# Mutating a minibinder against a Flavobacterium RelE/ParE family toxin

The target is a RelE/ParE family toxin from a type II toxin-antitoxin system of Flavobacterium. The site lies along a helix near its N-terminus and takes in a strand, loop and helix near its C-terminus.

Target sequence: MVKEVVWSEIAELQIKLISELYELQSSKLKAKNLIKEIVTSSMVLKKFPELGTKQEVYPARNYYYRYILTGHYKLIYFISNQSIVIATVFDTRQNPEKLNIFLNENF

Starting 87-residue minibinder: SSAFWAEFKRLALKALRFIPPEEREGHFRTVRRILEEEGGDYDNALLRMKLIVYYFAPADGDEDDEEAYDVDEEDIEELLDIIDENE

Predicted complex (target, then binder):
Amino acid sequence: MVKEVVWSEIAELQIKLISELYELQSSKLKAKNLIKEIVTSSMVLKKFPELGTKQEVYPARNYYYRYILTGHYKLIYFISNQSIVIATVFDTRQNPEKLNIFLNENF
Amino acid sequence: SSAFWAEFKRLALKALRFIPPEEREGHFRTVRRILEEEGGDYDNALLRMKLIVYYFAPADGDEDDEEAYDVDEEDIEELLDIIDENE
């Protein structure tokens, strides 16, 4: 069964922020291409929902989240009955503790 | 509401403290865009500002002053002017 990939409101806004920052540093075209690459890379999850690496969240110590990598970004997702939900997009150049804090507080 | 405008200003100023000087014009543009695009959707406007703070600020909230930039009064005034024009 092929599940649909759905982007959370948070993940959509994070992509919007990433696009805006990249446009300032580079160009509108390069920002558009980066976003296209990120979105396109998520589509593999439709056929292979468990392809991503389990994302540890402590102290909860659950494996609810998984991730795939696109460039410097983790696409953090979980699998539901009907959908693959992209929960958040994390810039791996940042302190990884920020992701752990975010996942404990928001999910 | 007045609670929204106070919180929105607080978040925008917090983000400004962690944004490199060369990226501050981008921040002003983004704040304008949020207020324009969200209109009266205050929850969504606050969420967008929270995500900007999350992106730039350090992971440890108690240590954010150690990594903050010096922000001159001109930048603070410009940010507040943008927000006040939309209030």

All structures and binding effects here were computed, not measured in a laboratory. Each mutant was made from, and compared with, the best design so far, called the reference. Mutations always refer to the binder.

## p.Tyr55Arg

This mutant was predicted to bind much more weakly, and no reliable complex emerged. Tyr55, in binder helix 3, had packed against target Leu17, Leu21, Asp91 and Gln94 and hydrogen-bonded to Asp91. Arginine could in principle pair with the aspartate, but its charge probably suited the leucines poorly.

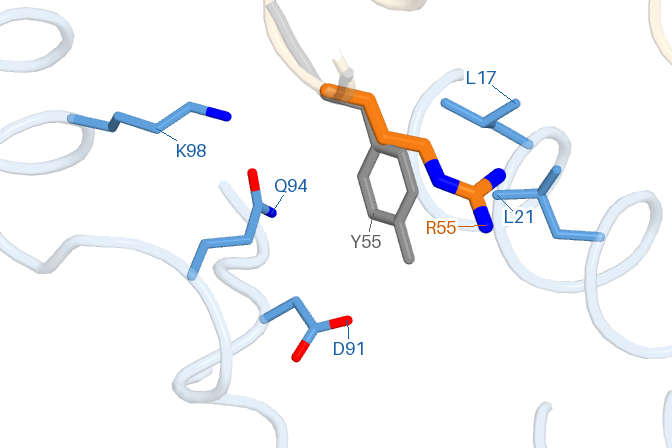
p.Tyr55Arg overlaid on the reference pose near target Leu17, Leu21 and Asp91, with the old side chain gray, the new one orange and target residues blue. Each close-up shows one of several predicted models, with close polar atoms joined by dashes; the text counts only contacts that most of the models share.

## p.Leu47Asn

Predicted binding was far weaker, with no dependable placement of the binder. Leu47 in helix 3 had rested against target Glu9 and Leu13. A small polar amide was likely a poor substitute for that hydrophobic cover.

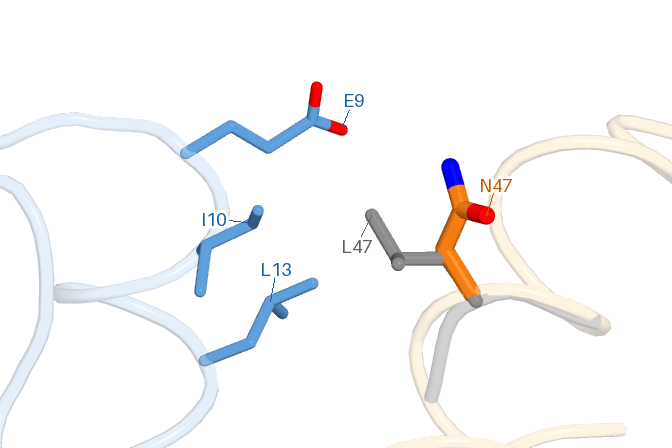
p.Leu47Asn overlaid on the reference pose, with target Glu9, Ile10 and Leu13.

## p.Tyr54Phe

The mutant was predicted to bind about as tightly as the reference. This helix 3 ring still packed against target Lys98 and Phe102, but the hydrogen bond to the Lys98 backbone went, as did a salt bridge from binder Arg48 to target Glu20. The hydroxyl appeared dispensable.

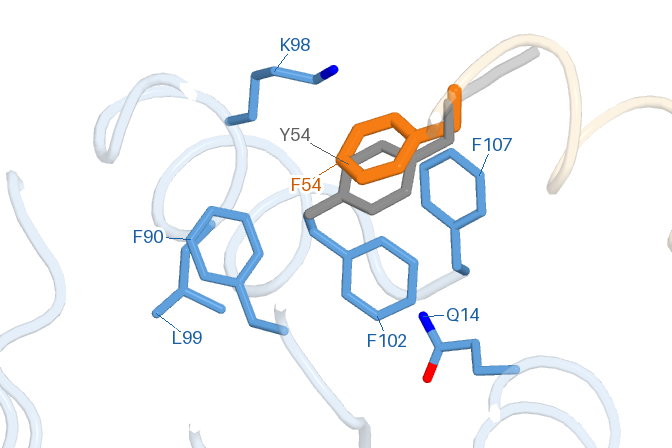
p.Tyr54Phe with nearby target residues, including Lys98, Leu99 and Phe102.

## p.Glu37Asp

Shortening this helix 2 acid gave much weaker predicted binding and an uncertain pose. Glu37 had formed a salt bridge with target Lys16. Aspartate keeps the charge, so the likely problem was its shorter reach or its lower helix propensity.

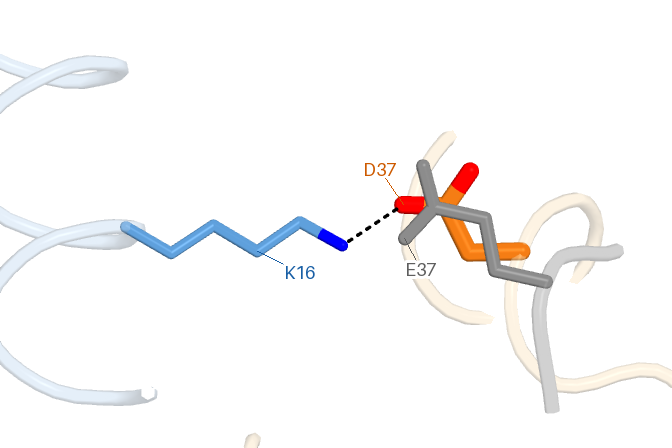
p.Glu37Asp with target Lys16.

## p.Ile52Tyr

This mutant was expected to bind far more weakly and could not be placed with confidence. Ile52 in helix 3 had contacted target Leu17, and there was probably too little room there for an aromatic ring.

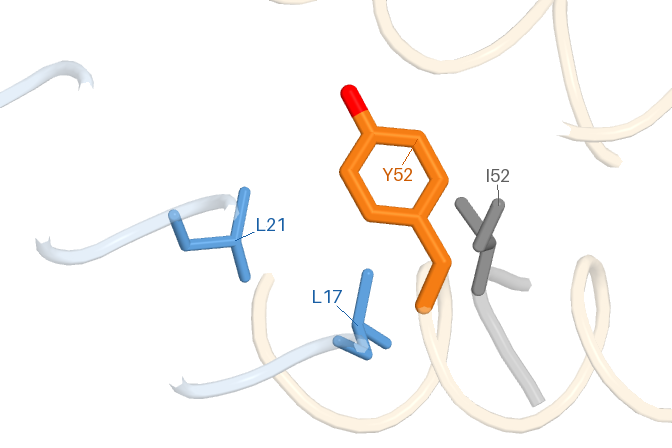
p.Ile52Tyr with target Leu17 and Leu21.

## p.Arg33Lys

Predicted binding was essentially unchanged. Lysine at this helix 2 position kept arginine's packing and salt bridge with target Glu20, although it came near the like-charged target Lys16. Either long cation seemed adequate.

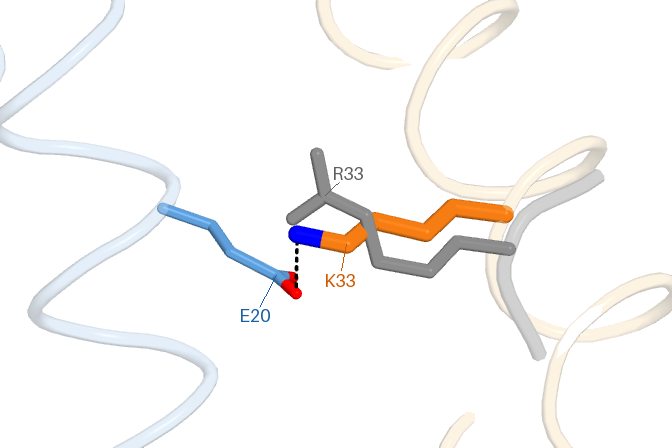
p.Arg33Lys with target Glu20.

## p.Ile52Val

The mutant was predicted to bind much more tightly and became the reference. Valine still touched target Leu17, while binder Tyr55 stopped packing against target Asp91 and Gln94. These contacts did not explain the gain. Together with the tyrosine result, it suggested a tight space where one carbon fewer let the helices settle better.

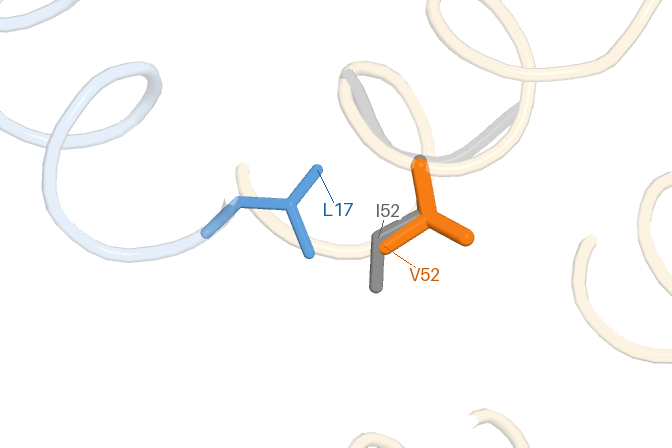
p.Ile52Val with target Leu17.

## p.Arg48Lys

Despite the conserved charge, predicted binding fell sharply and no convincing pose remained. Arg48 in helix 3 had lain against target Leu13 and Lys16, despite the latter's positive charge. Arginine's length and flat guanidinium group may have provided a fit that lysine could not.

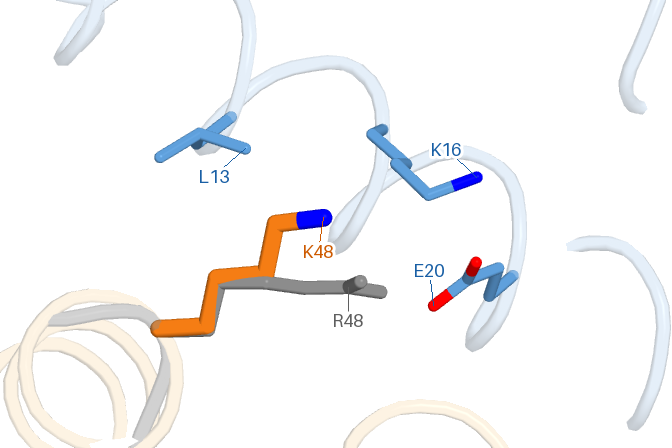
p.Arg48Lys overlaid on the reference pose, with target Leu13, Lys16 and Glu20.

## p.Asn44Arg

This mutant was predicted to bind more tightly and was carried forward. Asn44 in helix 3 had only grazed target Glu9 and Leu13. Arginine formed a salt bridge with the first and packed against the second, plausibly using both its charged tip and its aliphatic stem. Binder Leu47 and Leu51 gained contacts with target Glu9 and Ile10, respectively, although binder Tyr55 lost its hydrogen bond to target Asp91.

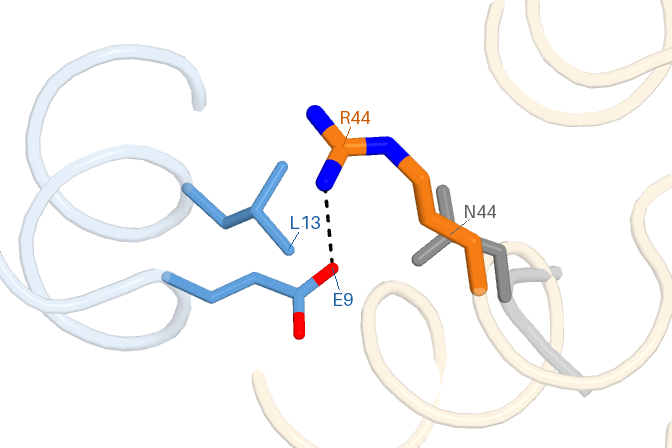
p.Asn44Arg with target Glu9 and Leu13.

## p.Lys50Arg

The swap made no appreciable difference to predicted binding. Neither side chain at this helix 3 position contacted the target consistently, which probably explained the indifference.

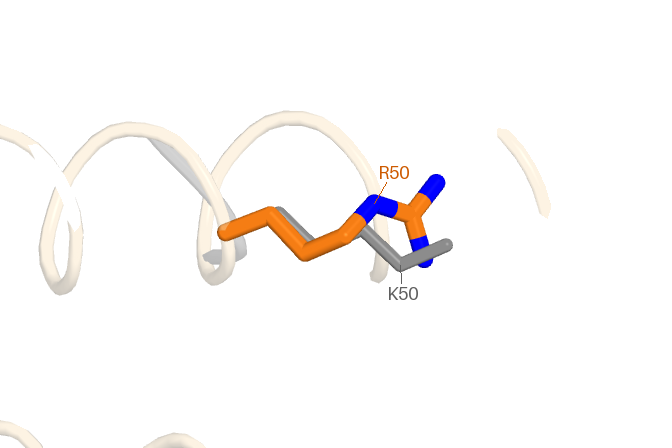
p.Lys50Arg, with no target residue near enough to show.

## p.Phe56Met

Predicted binding stayed about level. Methionine took over this helix 3 contact with target Leu21, suggesting that a hydrophobic side chain sufficed without a ring. Binder Tyr55 regained its hydrogen bond to target Asp91, while binder Ala59 lost touch with target Lys98.

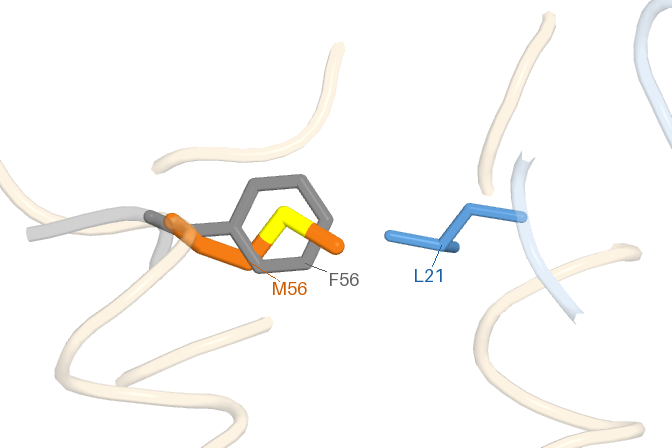
p.Phe56Met with target Leu21.

## p.Leu47Phe

This mutant was predicted to bind much more weakly. Phenylalanine touched target Glu9, Ile10 and Leu13 just as leucine had, but contacts disappeared further along: binder Leu51 with target Gln14, binder Ala59 with target Glu97, and the backbone hydrogen bond between binder Tyr55 and target Gln94. The ring may have shifted helix 3. With asparagine also disfavored, the position seemed to need both leucine's hydrophobicity and its size.

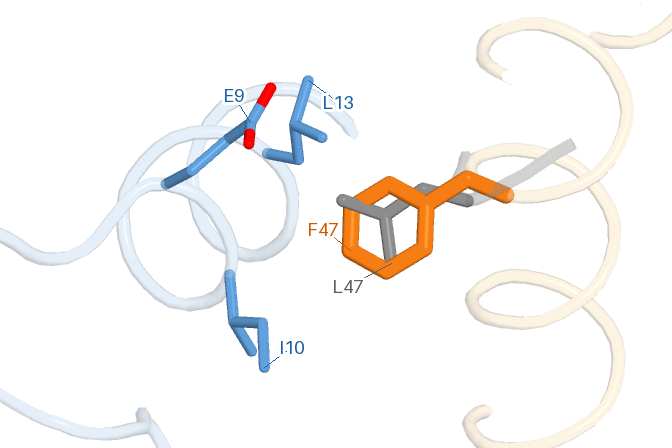
p.Leu47Phe with target Glu9, Ile10 and Leu13.

## p.Ala59Ile

Binding was predicted to be much the same. In the loop after helix 3, isoleucine kept alanine's contacts with target Glu97 and Lys98 and added Ile101. The backbone hydrogen bond between binder Tyr55 and target Gln94 was lost, perhaps offsetting the extra packing.

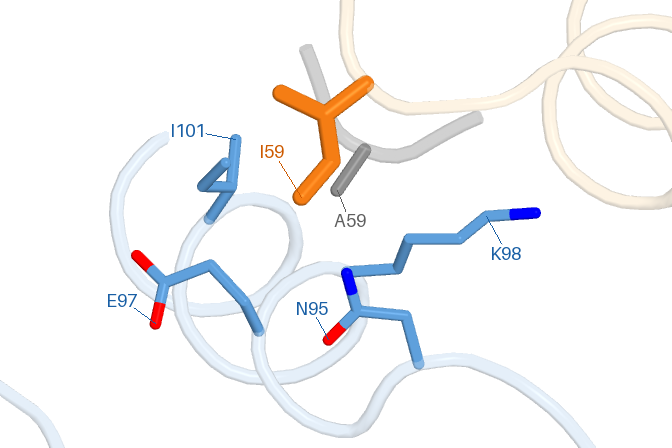
p.Ala59Ile with target Asn95, Glu97, Lys98 and Ile101.

## p.Leu51Tyr

The prediction was for far weaker binding, without a trustworthy pose. Leu51 in helix 3 had nestled among target Ile10, Leu13, Gln14 and Phe102. That largely hydrophobic pocket probably could not take a bulkier, hydroxyl-tipped ring.

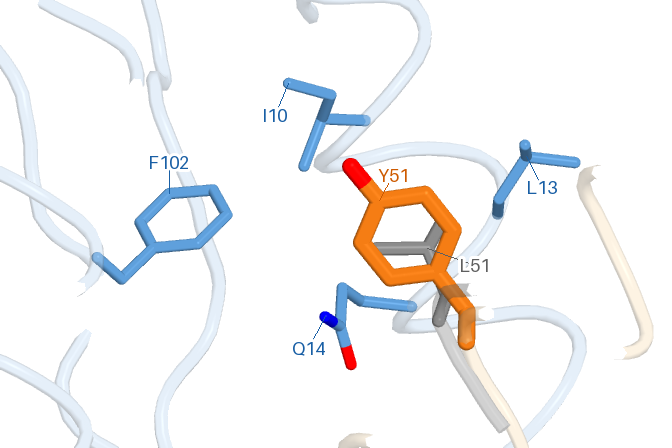
p.Leu51Tyr with target Ile10, Leu13, Gln14 and Phe102.

## p.Arg48Leu

This mutant was also expected to bind much more weakly. Leucine removed the like-charge pairing with target Lys16, but lost the packing there and only brushed target Leu13. Binder His27, Thr30 and Ile34 picked up contacts, while binder Arg29 and Phe56 left target Leu24 and Leu21, respectively, suggesting a shifted binder. As with lysine, the cost may have come from losing arginine's reach and shape.

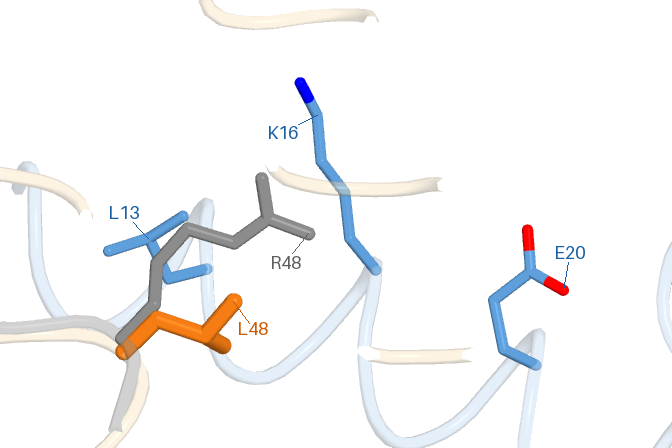
p.Arg48Leu with target Leu13, Lys16 and Glu20.

## p.Thr30Val

Predicted binding hardly moved. Thr30 in helix 2 had made only glancing contact with target Leu17, whereas valine packed against it. Binder Tyr55 lost its backbone hydrogen bonds with target Gln94 and Lys98, which may have cancelled a modest benefit.

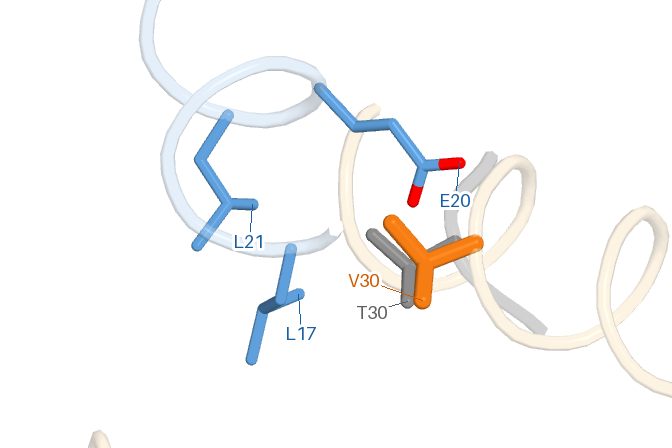
p.Thr30Val with target Leu17, Glu20 and Leu21.

## p.Thr30Ile

The mutant was predicted to bind more tightly and became the reference. Isoleucine reached target Leu17, Leu21 and Leu24, where threonine had just skimmed Leu17. Since valine had been neutral, the gain likely came from the extra carbon extending across this leucine patch.

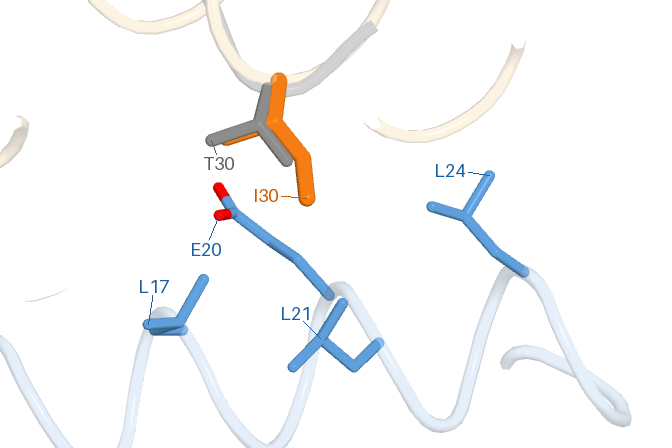
p.Thr30Ile with target Leu17, Glu20, Leu21 and Leu24.

## The final design

The best design carried p.Thr30Ile/p.Asn44Arg/p.Ile52Val. It was predicted to bind much more tightly than the starting minibinder, with a confidently modelled interface.

Final sequence: SSAFWAEFKRLALKALRFIPPEEREGHFRIVRRILEEEGGDYDRALLRMKLVVYYFAPADGDEDDEEAYDVDEEDIEELLDIIDENE

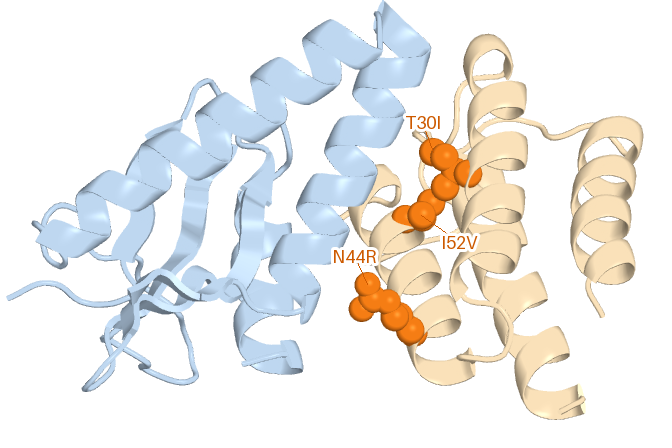
The final complex, with the target pale blue, the binder pale orange and the mutated side chains as orange spheres.

## What this target wants from a binder

The predictions favored closely fitted hydrophobic side chains along target Ile10, Leu13, Leu17, Leu21 and Leu24. On the binder, that meant leucine at 47 and 51, the smaller valine at 52 and isoleucine at 30. Tyr55 was favored beside target Leu17, Leu21 and Asp91. Either aromatic tested at 54 served against target Lys98 and Phe102, and either phenylalanine or methionine at 56.

Around this core, the models favored long charged side chains on the binder: Arg44 for target Glu9, Glu37 for target Lys16, and arginine or lysine at 33 for target Glu20. Position 48 preferred arginine, which lay across target Leu13 and Lys16 and bridged to Glu20 in the final model. Positions 50 and 59 tolerated the substitutions tried.

The predictions argued against aromatic bulk at 47, 51 or 52, a small polar residue at 47, and a positive charge at 55. They also warned against assuming that conserving charge is enough, since aspartate at 37 and lysine at 48 were both strongly disfavored.